User: The target is the 3-hydroxyacyl-CoA dehydrogenase NAD-binding domain-containing protein from Streptomycetaceae.

Target sequence: MAFTVPADVENRPVAVIGSGTLGRRIALMFATRGGEVRIYDKSKEAGEAARAYVVENVAEVAAGIEGGSPGRAGVTDDMAEALAGAWLVVEAVPERLGAPTCPPDRASC

Starting minibinder: SYLYVRIRQEGDYLTIQFFENDKVVFEVTASLDPNSEEAKEAYEKAKKFLDKNYPGLEVKPEVVDGKKFLVIGPKKPQ

All structures and binding effects here are computed estimates, untested by experiment.

What happens with isoleucine in place of the binder's Arg8 and serine in place of Leu57?

Advisor: Predicted affinity falls. Position 8, on the binder's first strand, rests against target Val93 either way. On the fourth strand, Leu57 packs against target Val5 and Trp87, whereas small, polar serine only grazes Val5. That lost packing is the likelier cause, though the changes come together.

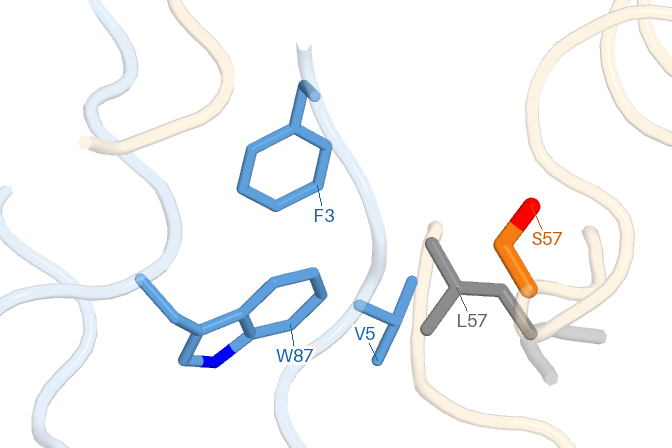
Serine in place of Leu57 near target Phe3, Val5 and Trp87, with the old side chain gray, the new one orange and target residues blue. The close-ups each come from a single predicted structure, whose polar contacts are dashed; only those that persist from model to model count as bonds in the text.

User: What about lysine in place of Arg6 and proline in place of Lys76?

Advisor: Predicted affinity holds steady. Lysine on the first strand still touches target Glu91 but gives up arginine's salt bridge to it and the contact with Val93. In the binder's tail, proline loses only a faint touch on target Glu10. The salt bridge seems dispensable.

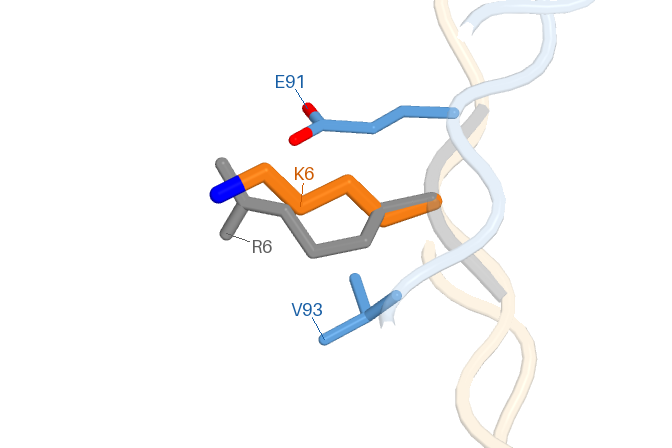
Lysine in place of Arg6, beside target Glu91 and Val93.

User: And valine in place of Arg8, lysine in place of Val71 and serine in place of Gly73?

Advisor: The predicted effect is neutral. Val8 keeps the contact with target Val93, and Ser73 has no steady partner. On the fifth strand, Lys71 retains packing against target Met29 and Phe30 and hydrogen-bonds to the Met29 backbone, but its positive charge sits near Arg33, perhaps cancelling that gain.

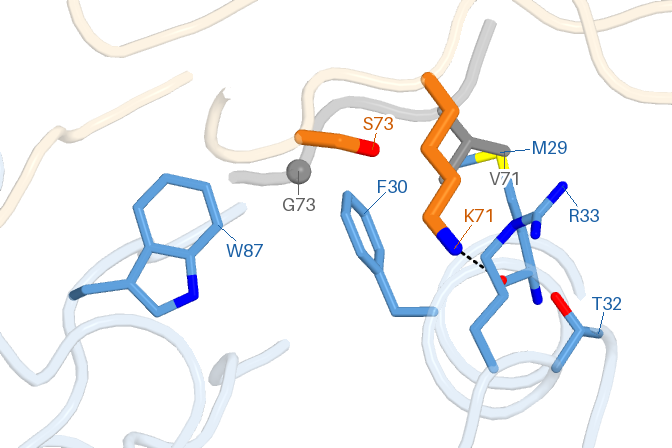
Lysine in place of Val71 and serine in place of Gly73, with target Met29, Phe30, Arg33 and Trp87.

User: How about glutamate in place of Arg6 and glutamine in place of Glu62?

Advisor: This variant is about level with the parent in predicted affinity. Glu6 puts a like charge beside target Glu91. Gln62, on the fourth strand, keeps target Ile65 but loses Met29 and the salt bridge to Arg33. Neither original charge pair appears essential.

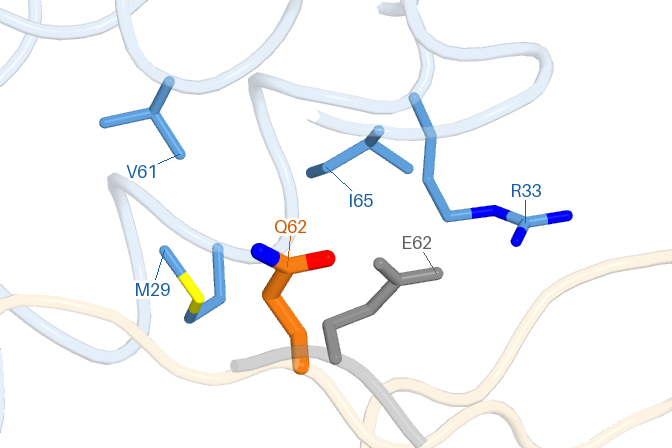
Glutamine in place of Glu62, near target Met29, Arg33 and Ile65.

User: What does tryptophan in place of Tyr54 do?

Advisor: Predicted affinity stays much the same. Both rings reach from a binder loop to target Phe3. Tryptophan adds a hydrogen bond to that residue's backbone and packing against target Val5, with no evident benefit.

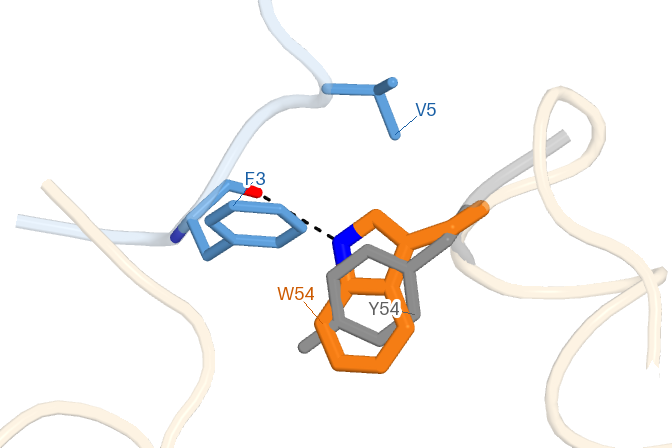
Tryptophan in place of Tyr54, beside target Phe3 and Val5.

User: Phenylalanine in place of Tyr4, with glycine in place of Leu57?

Advisor: Predicted affinity falls sharply. Phe4, on the first strand, still lies against target Val89 and Glu91 but lacks the hydroxyl that hydrogen-bonds to Glu91. Gly57 abandons target Val5 and Trp87, and glycine can also destabilize a strand. Either change could contribute.

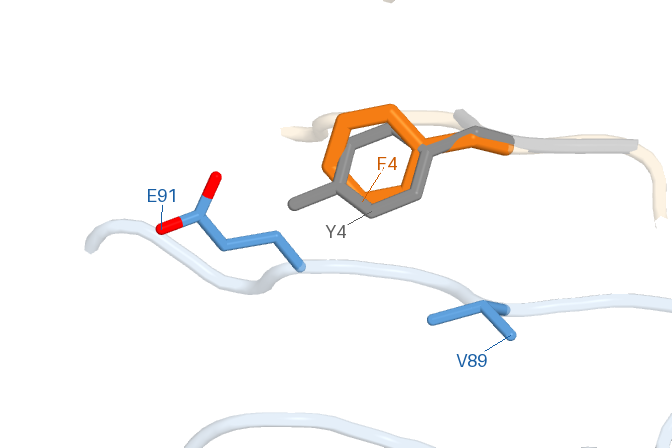
Phenylalanine in place of Tyr4, beside target Val89 and Glu91.

User: What about glutamine in place of Val71?

Advisor: The predicted effect is positive, and this variant becomes the parent. Glutamine keeps valine's packing against target Met29 and Phe30, reaches Arg33 and hydrogen-bonds to the Met29 backbone. Lysine makes that bond too, but a neutral amide probably suits the neighborhood of Arg33 better. Binder Glu62 meanwhile trades its salt bridge for a hydrogen bond to target Thr32.

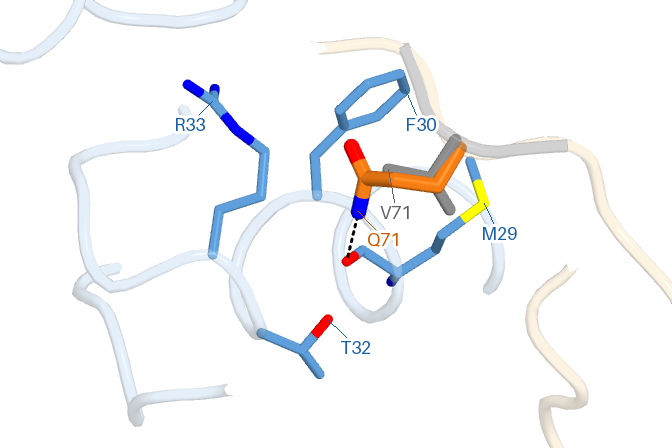
Glutamine in place of Val71, with target Met29, Phe30, Thr32 and Arg33.

User: And tryptophan in place of Leu57?

Advisor: It is a poorer predicted binder. Tryptophan keeps target Val5 and Trp87 and adds Phe3, but binder Glu62 loses target Met29 and Thr32, and binder Val64 loses Arg25. The bulky ring may displace the rest of its strand.

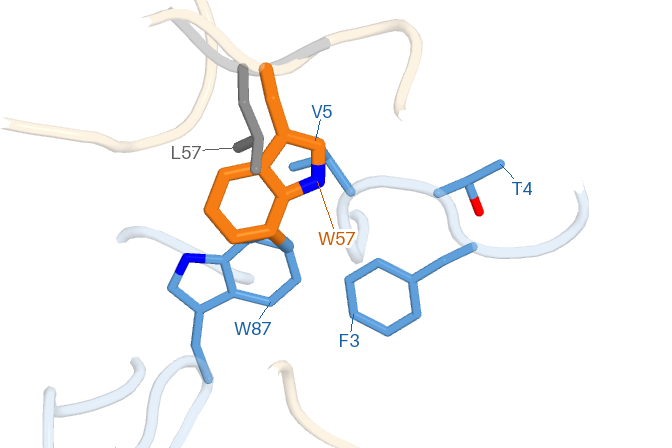
Tryptophan in place of Leu57, near target Phe3, Val5 and Trp87.

User: What about valine in place of both Ile7 and Arg8, plus arginine in place of Lys76?

Advisor: Predicted affinity rises, and all three changes carry forward. Val7 preserves the first strand's backbone pairing with target Glu91 and Val93, and packs against Leu22 and Ile26 instead of Ile26 and Val90. Val8 stays on target Val93. Where lysine merely brushes target Glu10, Arg76 forms a salt bridge, and it also hydrogen-bonds to the backbones of Arg33 and Gly67, despite Arg33's like charge. Those bonds are a plausible source of the gain, though no change is isolated.

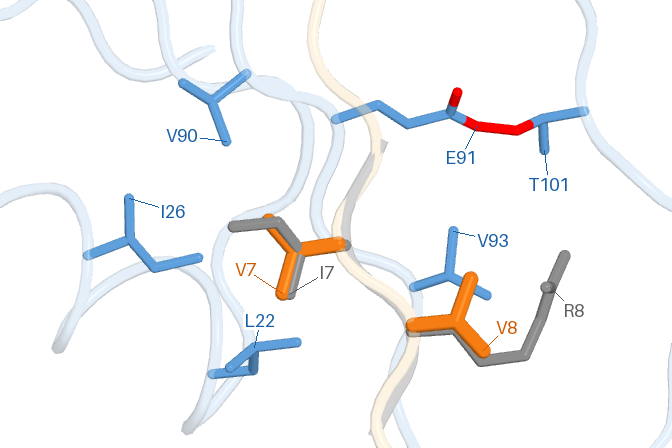
Valine in place of Ile7 and Arg8, near target Leu22, Ile26, Val90 and Val93.

User: Alanine in place of Val8, asparagine in place of Leu57 and valine in place of Pro74?

Advisor: The predicted effect is strongly negative, and the binder shifts on the target. Ala8 still touches target Val93, but polar Asn57 loses leucine's hydrophobic contacts. On the fifth strand, Val74 keeps only target Trp87, giving up proline's packing against Val9 and Glu10 and its backbone hydrogen bond to Arg33. Weakening both sites together may explain the shift.

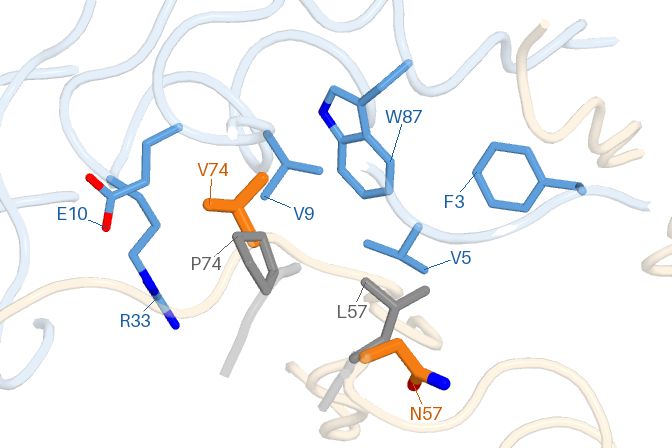
Valine in place of Pro74 and asparagine in place of Leu57, with target Val5, Val9, Glu10, Arg33 and Trp87.

User: How about lysine in place of Gln9 and isoleucine in place of Gly11?

Advisor: This is a much poorer predicted binder. In the parent, both residues, around the end of the first strand, hydrogen-bond to target Glu95 through their backbones. A salt bridge from Lys9 and packing from Ile11 replace those bonds, and binder Arg76 loses its salt bridge to target Glu10. The loop may need glycine's flexibility.

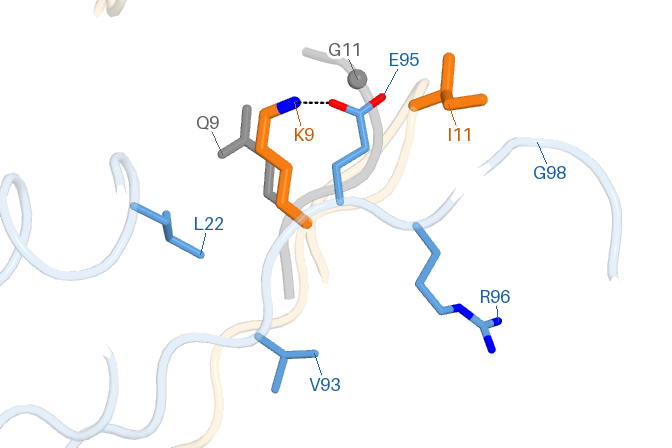
Lysine in place of Gln9 and isoleucine in place of Gly11, near target Val93 and Glu95.

User: Isoleucine in place of Glu62, with alanine in place of Gly73?

Advisor: Predicted affinity rises, making this the new parent. Ile62 gives up the hydrogen bond to target Thr32 but packs against Met29 as well as Ile65, hydrophobic partners that suit it. Ala73 rests on target Arg33, which glycine only skims. Either or both may help.

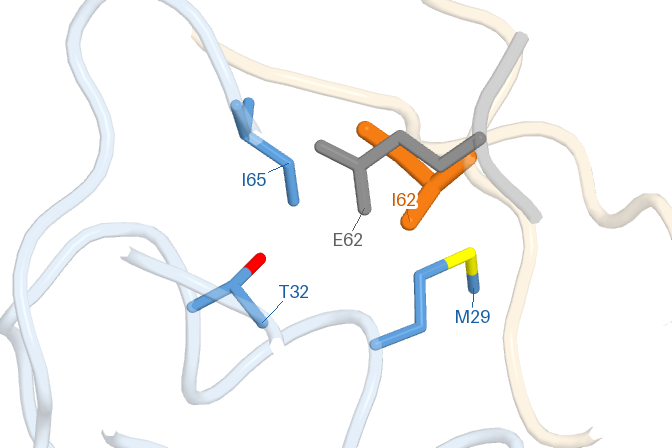
Isoleucine in place of Glu62, with target Met29, Thr32 and Ile65.

User: And phenylalanine in place of Lys60?

Advisor: The predicted effect is negative. The change removes a fourth-strand positive charge near target Arg33, but the ring hardly touches that residue. Binder Val64 also loses target Leu28 and Met29, and binder Phe69 loses Ile26, which may outweigh any relief from repulsion.

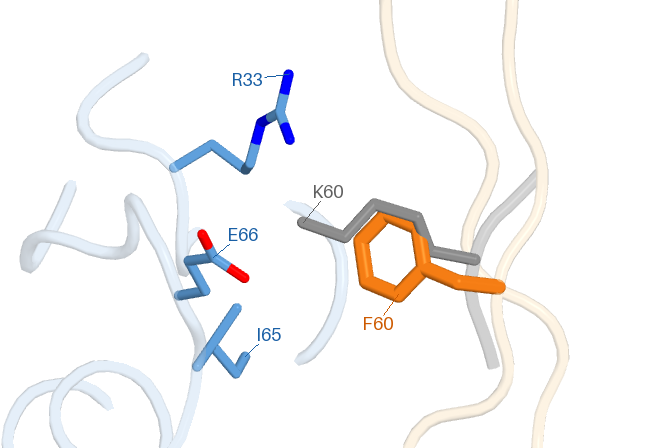
Phenylalanine in place of Lys60, near target Arg33, Ile65 and Glu66.

User: What about valine in place of Ala46 and alanine in place of Lys68?

Advisor: The variant is a better predicted binder and becomes the parent. Neither position, in the binder's helix and fifth strand respectively, has a steady target contact before or after. Binder Lys60 gains a hydrogen bond to the backbone of target Glu66, but the contacts don't clearly explain the improvement.

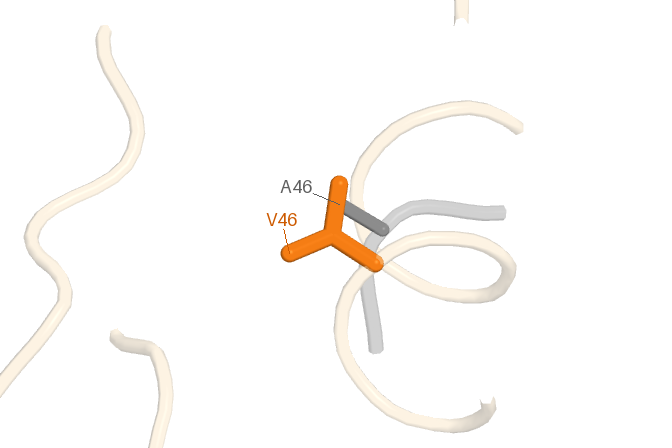
Valine in place of Ala46, with no target residue close enough to draw.

User: Glutamine in place of Ser1, isoleucine in place of Val7 and tyrosine in place of Phe49?

Advisor: Predicted affinity is essentially unchanged, so the parent stays. The terminal residue only grazes the target either way, and helix position 49 makes no steady contact. Ile7 swaps target Leu22 for Val90 while keeping Ile26 and the backbone pairing, suggesting that either branched side chain fits.

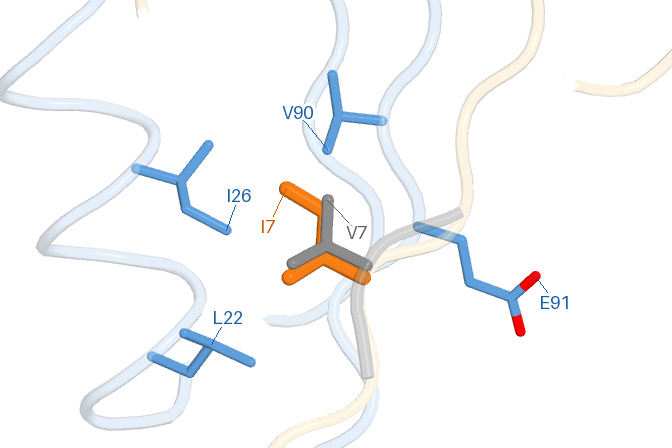
Isoleucine in place of Val7, with target Leu22, Ile26 and Val90.

User: And valine in place of Tyr2, phenylalanine in place of Leu70 and histidine in place of Arg76?

Advisor: Predicted affinity falls. Near the binder's N-terminus, Val2 keeps target Trp87 but exchanges Val89 for Leu88. Position 70, on the fifth strand, remains marginal. Shorter, mostly neutral His76 loses arginine's bonds to target Glu10 and Arg33, a likely though unisolated cause.

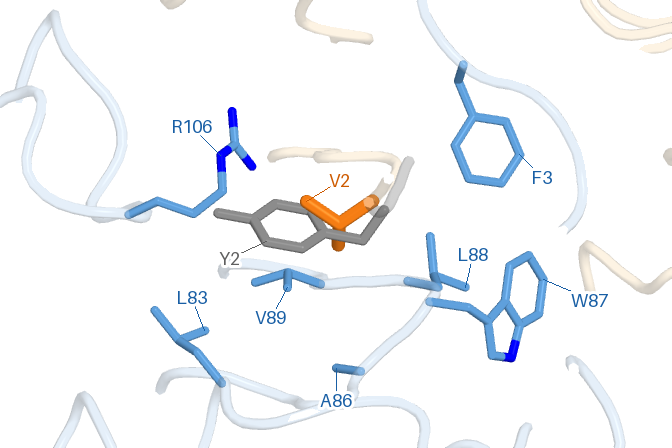
Valine in place of Tyr2, near target Trp87, Leu88 and Val89.

User: Which design is best overall?

Advisor: The one that adds Val46 and Ala68, a far better predicted binder than the start, with a confidently modeled interface. It also carries Val7, Val8, Ile62, Gln71, Ala73 and Arg76.

Final sequence: SYLYVRVVQEGDYLTIQFFENDKVVFEVTASLDPNSEEAKEAYEKVKKFLDKNYPGLEVKPIVVDGKAFLQIAPKRPQ

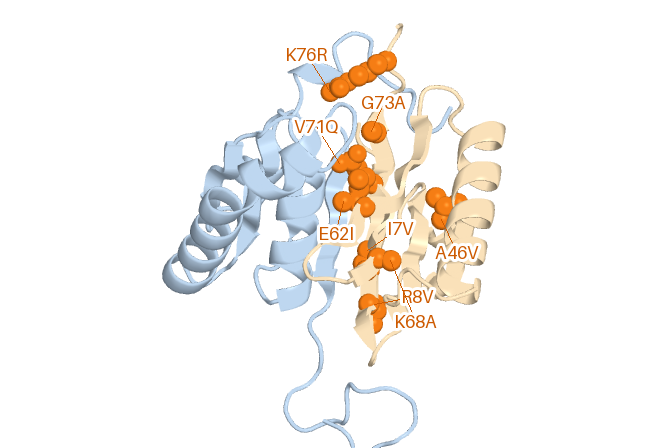
The final complex, with the target pale blue, the binder pale orange and side chains that differ from the start as orange spheres.

User: What does this target want from a binder?

Advisor: The predictions favor a first strand that pairs with the target backbone from Trp87 to Val93, with valine or isoleucine at binder position 7 against target Ile26. They favor a medium hydrophobic residue like Leu57 against target Val5 and Trp87, and hydrophobic Ile62, Val64 and Phe69 around target Met29. Near target Arg33 and Glu10, the preferred set is neutral, hydrogen-bonding Gln71, small Ala73, Pro74 and long, positive Arg76, though only glutamine's benefit is isolated. Binder position 6 tolerates either charge.

The predictions argue against tiny, polar or oversized residues at binder position 57 and phenylalanine at 60. More tentatively, they discourage removing Tyr4's hydroxyl or disturbing Gln9 and Gly11 beside target Glu95.